# Designing a minibinder for tRNA adenosine deaminase-associated protein

Our target was tRNA adenosine deaminase-associated protein: MSTFAAAVARGKNGWTASELELTGAADLDEVVDRLRDAEPDADLSLLFVEADDQYLVILRLDEGEDLRVFGSDSAFADESRFGALLLADIETPALEIDDLAAPRPAADDDEDDRPAADPDADPIGDVEILTDLGVSSHRLLTLCGLEGMLPADVTAEICQKLGCGDELEELREI

The starting minibinder was: MELDEEYEIAKRNGLEYEFAVYIIREYERKGEIRLLIWEVYYIFGEETAQEFIKIYKELLANR

Predicted starting complex, target first:
């Protein structure tokens, strides 16, 4: 399993970004502690966990407290101990959605802007996690399911909207 | 398109079903029916999402 965990934090002097080491975290509280400790004085801390070019989990703290969690696909918790750890406290929706696949179009050249991302993704958690920051629940769900974007692309798009895109990109280039 | 605003307008005018059929067809045309159901679930709640699922299945059965 390949994971990348980027923390971005907003404080009095603007945004900072750092990569978090999550190896060996025993539970979600330990992950939260590591996020808080990345910038203890932040008024906002976000953690973007990108796994296997397939899954994105967002954690949010406001002033080091009030944890909020969003996952792009609940399957991450089923396929990974680490995914189950991150998504442990979130109720799974009781919807009968698995058999809603529309009949797939025949193989004509319908190449309109349909995303290449996994259309079977089941988003979970706090879809309003970024709404006050200018990323609506509709936008977040679209990015995660329909924009043809890998987790790293979704993180980059969100961070550009928040104003910390340069900080994030510098982190990846190290 | 702002789904919550348009649905509220349809509700006020007694056109909830007609809107549901319209928007289901729009999302289905794009291959996005699962996205629609998740949006409805998280914006309007489980009961509304199950009603949209029911309507979608009825539309499929009548093709």
């Amino acid at each position: 399993m390949s994971t990348f965990a980027a923390a971005v934090a907003r404080g009095k002097n603007g945004w900072t970004a750092s990569e978090l080491e999550l190896t060996g975290a025993a539970d979600l509280d330990e992950v939260v502690d590591r996020l808080r400790d990345a910038e203890p004085d932040a008024d906002l801390s976000l953690l973007f966990v990108e796994a296997d070019d397939q899954y994105l989990v967002i954690l949010r703290l406001d002033e080091g407290e009030d944890l909020r969690v969003f996952g792009s696909d609940s399957a991450f918790a089923d396929e990974s101990r680490f995914g189950a750890l991150l998504l442990a406290d979130i109720e799974t929706p009781a919807l009968e959605i698995d058999d809603l696949a529309a009949p797939r179009p025949a193989a004509d050249d319908d190449e309109d802007d349909r995303p290449a991302a996994d259309p079977d993704a089941d988003p979970i958690g706090d879809v309003e996690i970024l709404t006050d920051l200018g990323v609506s629940s509709h936008r977040l769900l679209t990015l995660c399911g329909l924009e043809g974007m890998l987790p790293a692309d979704v993180t980059a798009e969100i961070c550009q909207k928040l104003g910390c895109g340069d900080e994030l990109e510098e982190l990846r280039e190290i | 398109m702002e789904l919550d605003e348009e649905y509220e307008i349809a509700k006020r005018n007694g056109l909830e079903y007609e809107f549901a059929v319209y928007i289901i067809r729009e999302y289905e045309r794009k291959g996005e029916i699962r996205l629609l159901i998740w949006e409805v679930y998280y914006i309007f709640g489980e009961e509304t999402a199950q009603e949209f699922i029911k309507i979608y299945k009825e539309l499929l059965a009548n093709r």

Every structure and outcome here came from computation, and none was measured in an experiment.

## Step 1: K57R

We began in the binder's helix 4 with K57R. The starting design could not be placed reliably on the target, so the lysine had no contacts to describe. The predicted verdict was improved binding, and this variant became the incumbent, our best design so far.

R57 formed a salt bridge with target D99. Both side chains are positive, so the gain may have come from arginine's broad guanidinium group, which pairs well with a carboxylate.

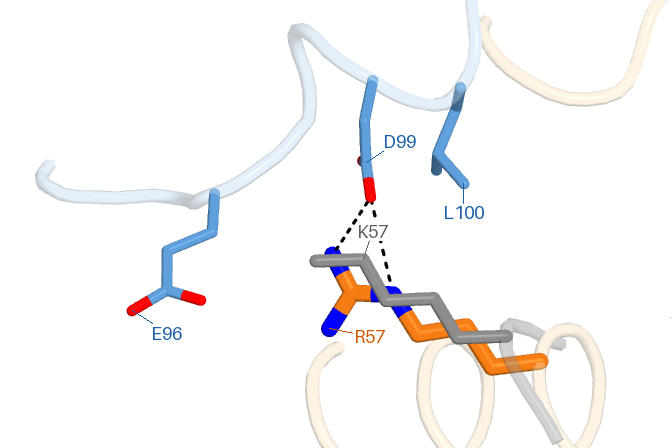
K57R near target E96, D99 and L100, with the old side chain in gray, the new one in orange and target residues in blue. Here and below, any dashes link polar atoms that lie close in one sampled model; the text goes by what most predictions agree on, which may be fewer bonds.

## Step 2: R57S

Next, R57S replaced the arginine that paired with target D99. For this variant, the computed strength of binding shrank, and the incumbent stayed. No dependable binding arrangement emerged, and a short, neutral serine could not have kept the salt bridge.

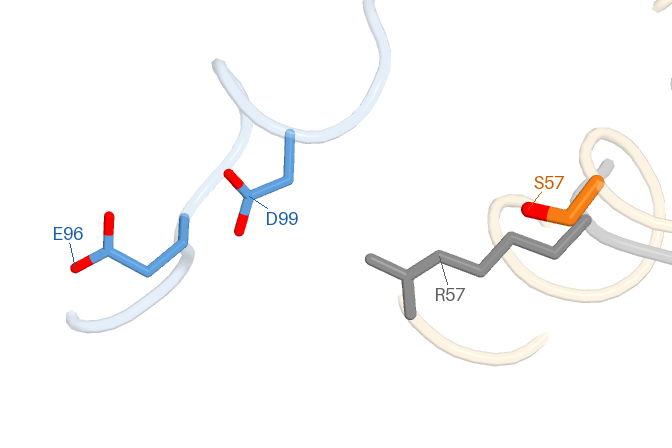
R57S beside target E96 and D99.

## Step 3: R34I

R34I took us to the binder's helix 3. R34 had touched target I97, L100, A101 and P119, with a hydrogen bond to the P119 backbone and a salt bridge to D122. With isoleucine, what we got was a decline in predicted binding, so R34 remained.

The variant's placement was uncertain. Isoleucine could suit the nonpolar neighbors, but probably did not make up for losing the polar bonds.

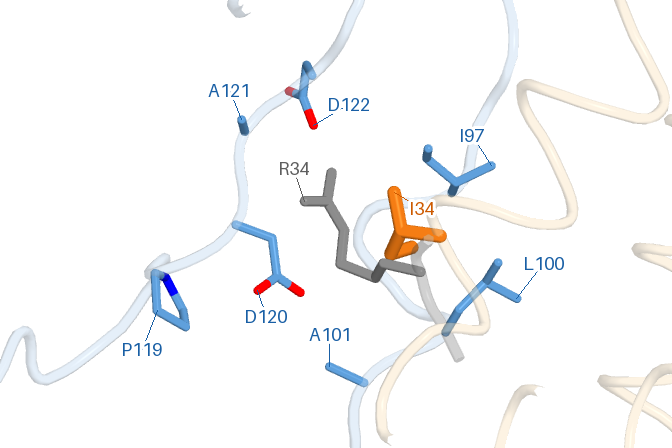
R34I with target I97, L100, P119 and D122.

## Step 4: I43H

I43H changed a helix 3 residue that rested against target H138. The prediction came back weaker than for the incumbent, and the mutation was dropped. The binder had no clear seat on the target, perhaps because a polar ring fitted against H138 less well than a hydrocarbon side chain.

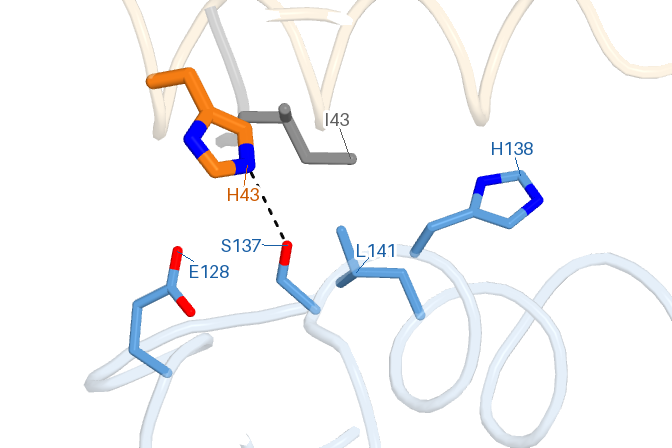
I43H near target S137, H138 and L141.

## Step 5: Y42D

One position earlier, Y42D replaced a tyrosine that lay against target P123, V127 and L141 and hydrogen-bonded to the P123 backbone. Modelled binding strength fell sharply, and we kept Y42.

The complex could no longer be predicted reliably. Aspartate probably left that hydrophobic patch uncovered while bringing a charge close to it.

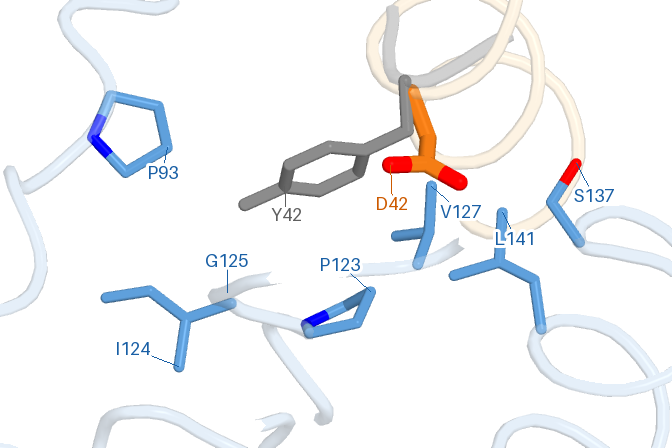
Y42D laid onto the earlier design's pose, with target P123, V127 and L141.

## Step 6: E39N

Also in helix 3, E39N altered a glutamate that contacted target H138 and L141 and hydrogen-bonded to T142. Introducing asparagine brought a decline in expected binding, and the incumbent stood. There was no trustworthy structure to inspect, but the shorter polar side chain may have made poorer contact with that target helix.

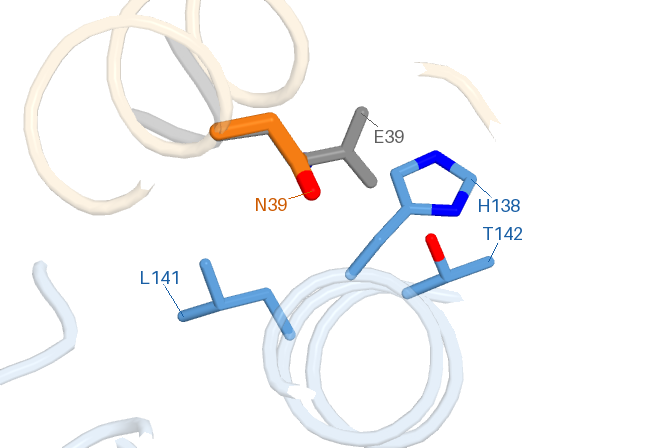
E39N facing target H138, L141 and T142.

## Step 7: E32Y+E39Q

Here two mutations arrived together, E32Y+E39Q. Binder E32, in a loop, had touched target A117, while binder E39 met target H138, L141 and T142. The computed verdict was a large improvement, and both mutations entered the incumbent.

Y32 settled against target P119 and L146 and hydrogen-bonded to the E147 backbone. Q39 kept the glutamate's contacts and added a hydrogen bond to the target's H138 backbone. Shedding two negative charges may also have suited this acidic target, although we could not credit either mutation alone.

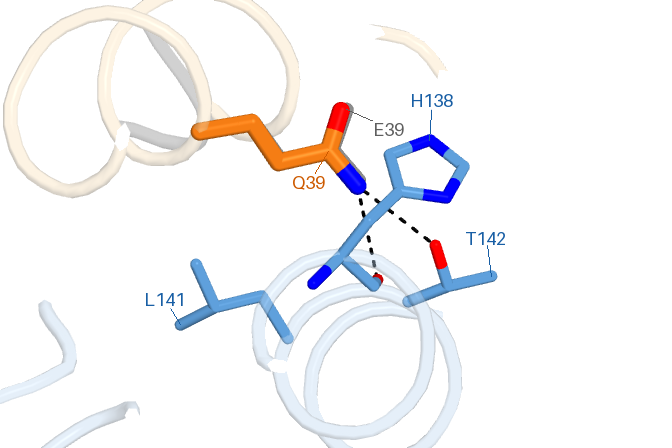
E39Q with target H138, L141 and T142.

## Step 8: Q39I

Q39I then replaced that glutamine, which touched target H138 and L141 and hydrogen-bonded to T142 and the H138 backbone. Predicted binding strength persisted at about the same level, and Q39 stayed.

Isoleucine still touched H138 and L141, but those hydrogen bonds disappeared, as did one from binder E2 to target S136. This suggested that covering the surface could serve about as well as bonding to it.

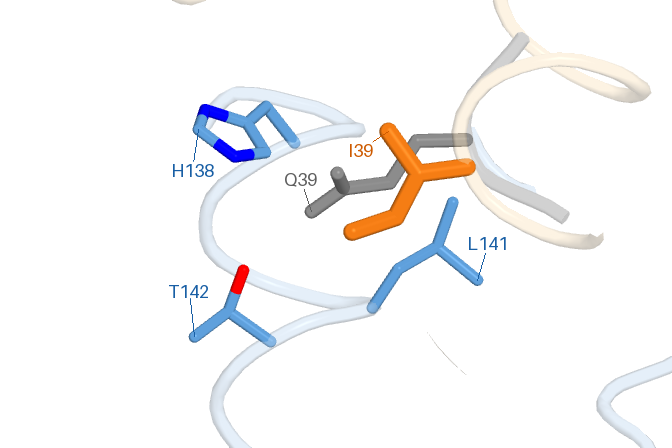
Q39I beside target H138, L141 and T142.

## Step 9: R34W

With R34W we returned to binder R34. In this incumbent it touched target I97 and D120, hydrogen-bonded to the I97 backbone, and formed salt bridges with D98 and D122. Putting in tryptophan gave us a steep decline in modelled binding, and it was set aside.

W34 lay against target I97 and P119 without any polar bonds. Binder Y32 also lost target P119, and binder Q39 lost its bond to the target's H138 backbone. The missing charge and the added bulk may both have contributed.

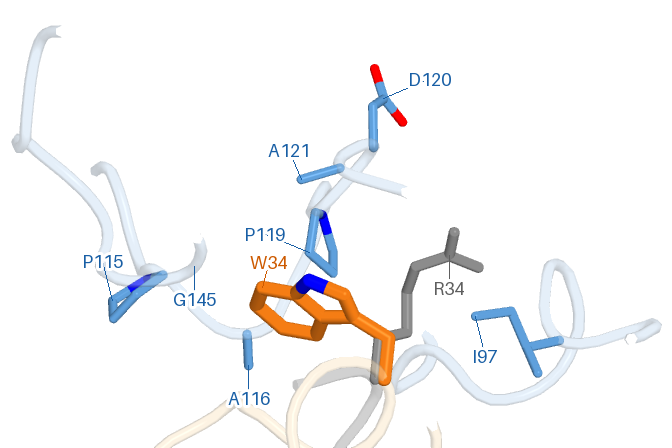
R34W among target I97, P119 and D120.

## Step 10: I37F

I37F enlarged a helix 3 side chain that sat against target I97 and L100. The prediction was improved binding relative to the incumbent, and F37 was carried forward.

Phenylalanine touched the same residues, and binder Y41 gained a hydrogen bond to the target's A94 backbone. The ring plausibly filled this hydrophobic spot better and helped settle the neighboring target loop.

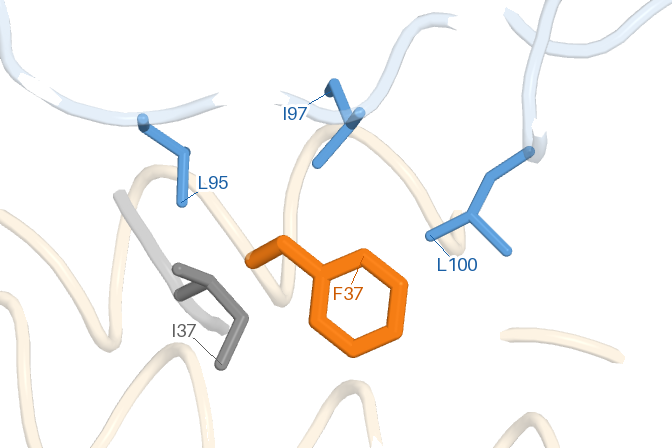
I37F near target L95, I97 and L100.

## Step 11: W38R+A49Y

W38R+A49Y changed binder helices 3 and 4 at once. W38 had nestled among target P93, L95, I97, D122 and P123, hydrogen-bonding to D122, whereas binder A49 only grazed target L95. For this variant, expected binding strength shrank greatly, and neither mutation was kept.

No convincing complex emerged. Losing tryptophan's broad nonpolar surface was a likely cause, but crowding by the new tyrosine could not be excluded.

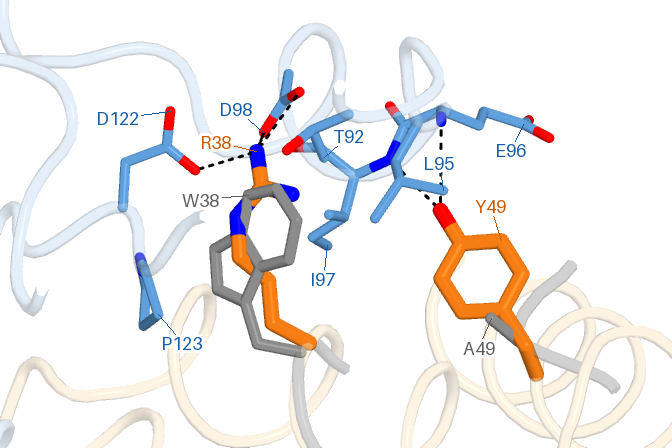
W38R+A49Y with target L95, I97, D122 and P123.

## Step 12: L35R

L35R replaced a helix 3 leucine that leaned on target L141 and T142. With arginine, what we got was a large decline in computed binding, so L35 stayed.

The binder's position became uncertain. Acidic as the target was overall, this spot seemed to favor a nonpolar side chain.

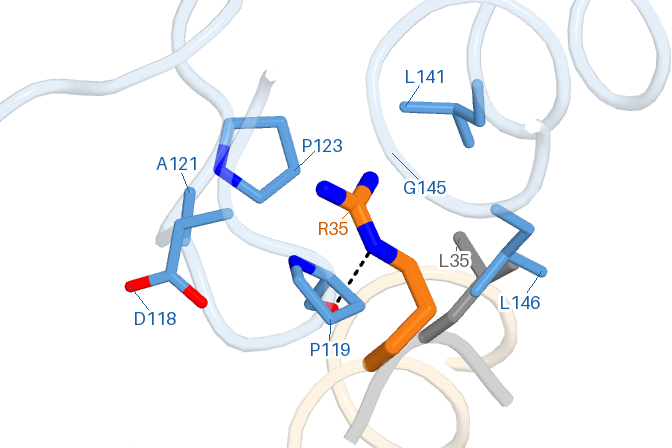
L35R near target P119, L141 and L146.

## Step 13: R34V

R34V came next. Binder R34 now touched target I97 and D120, hydrogen-bonded to the P119 backbone and held its salt bridge with D122. The predicted verdict was weakened binding, and the incumbent remained.

Valine retained the I97 and D120 contacts but neither polar bond. Binder Y32 gained contact with target E147, and binder I53 with target L95, apparently too little to compensate.

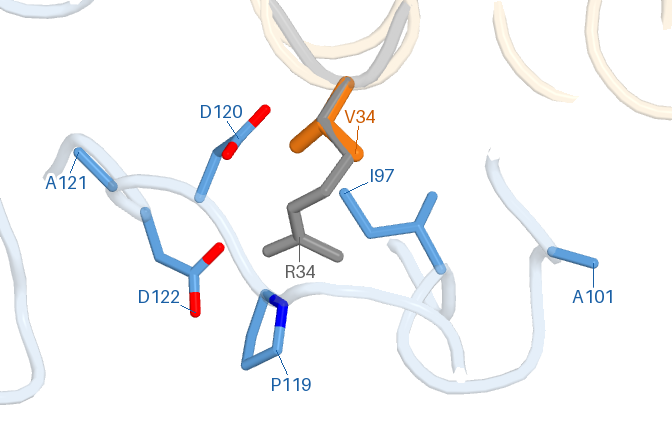
R34V beside target I97, P119, D120 and D122.

## Step 14: R34Y

R34Y replaced the same arginine, with its links to target I97, P119, D120 and D122. Modelled binding strength dropped far below the incumbent's, and R34 was retained.

Tyrosine touched target I97, L100 and P119 and hydrogen-bonded to the L100 backbone. Binder W38 gained a bond to the target's A121 backbone, while binder Y32 exchanged its packing against target P119 for packing against E147. As with tryptophan, the ring probably cost both the salt bridge and the fit of Y32.

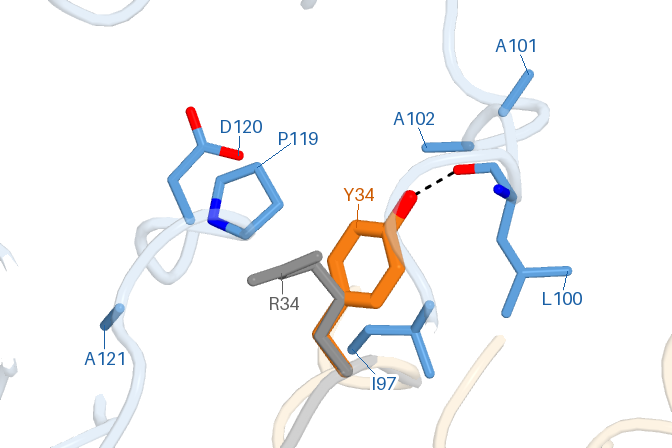
R34Y with target I97, L100 and P119.

## Step 15: L3F

Over in the binder's helix 1, L3F changed a leucine that touched target H138. Introducing phenylalanine gave no real shift in predicted binding, so the incumbent kept L3.

F3 still met H138. Binder Y27 gained a hydrogen bond to that histidine, while binder E2 lost its contacts with target S136 and H138. The gains and losses may simply have cancelled.

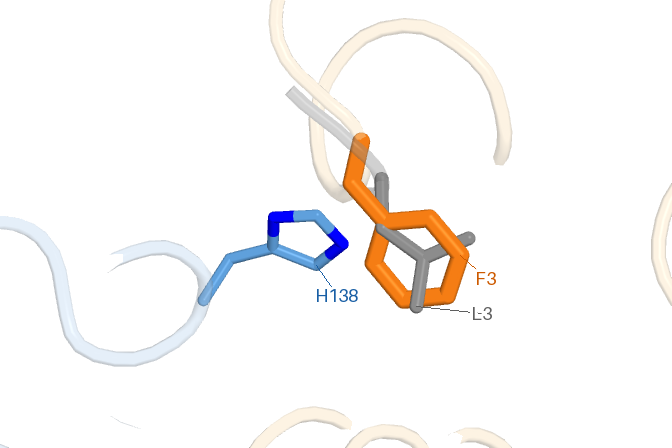
L3F next to target H138.

## Step 16: L35Q

L35Q revisited the binder leucine lying against target L141 and T142. The computed verdict was much weaker binding than the incumbent's, and the mutation was discarded.

Glutamine instead touched target L146 and hydrogen-bonded to the P119 backbone, while binder R34 lost its own bond there. Binder Y42 lost target L141, although binder I53 gained target L95. As with arginine at this position, a polar side chain seemed a poor substitute for nonpolar cover over L141.

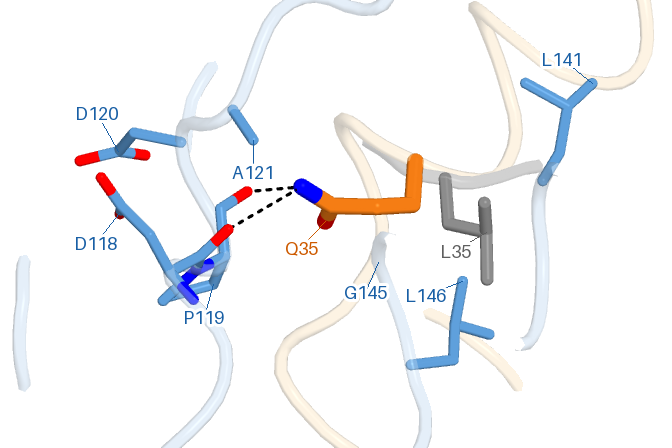
L35Q among target P119, L141 and L146.

## What this target wanted from a binder

The best design overall came from step 10 and carried E32Y+I37F+E39Q+K57R. It was predicted to bind far better than the start, with a confidently modelled interface.

Its sequence was: MELDEEYEIAKRNGLEYEFAVYIIREYERKGYIRLLFWQVYYIFGEETAQEFIKIYRELLANR

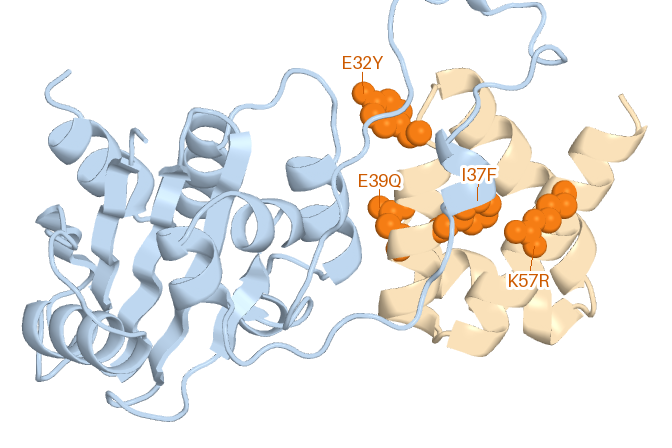
The whole final complex, with the target in pale blue, the binder in pale orange and side chains that differ from the start as orange spheres.

The predictions favored an interface carried by the binder's helix 3, with a nonpolar and aromatic center. Binder L35 and Y42 covered target L141, binder F37 met target I97 and L100, and binder I43 met target H138. Binder W38 and Y41 lay along target P93 and L95, though neither was tested alone.

Around that center, they favored arginine at binder position 34, paired with target D122. Glutamine and isoleucine did about equally well at 39, as did leucine and phenylalanine at 3. Binder Y32, against target P119 and L146, was favored in company with binder Q39. Arginine was preferred at 57, but its early salt bridge was absent from the final interface, leaving its role there unexplained.

The predictions argued against charged or polar replacements for binder L35, Y42 and I43, against asparagine at 39 or serine at 57, and against trading R34 for a branched hydrocarbon or, especially, an aromatic ring.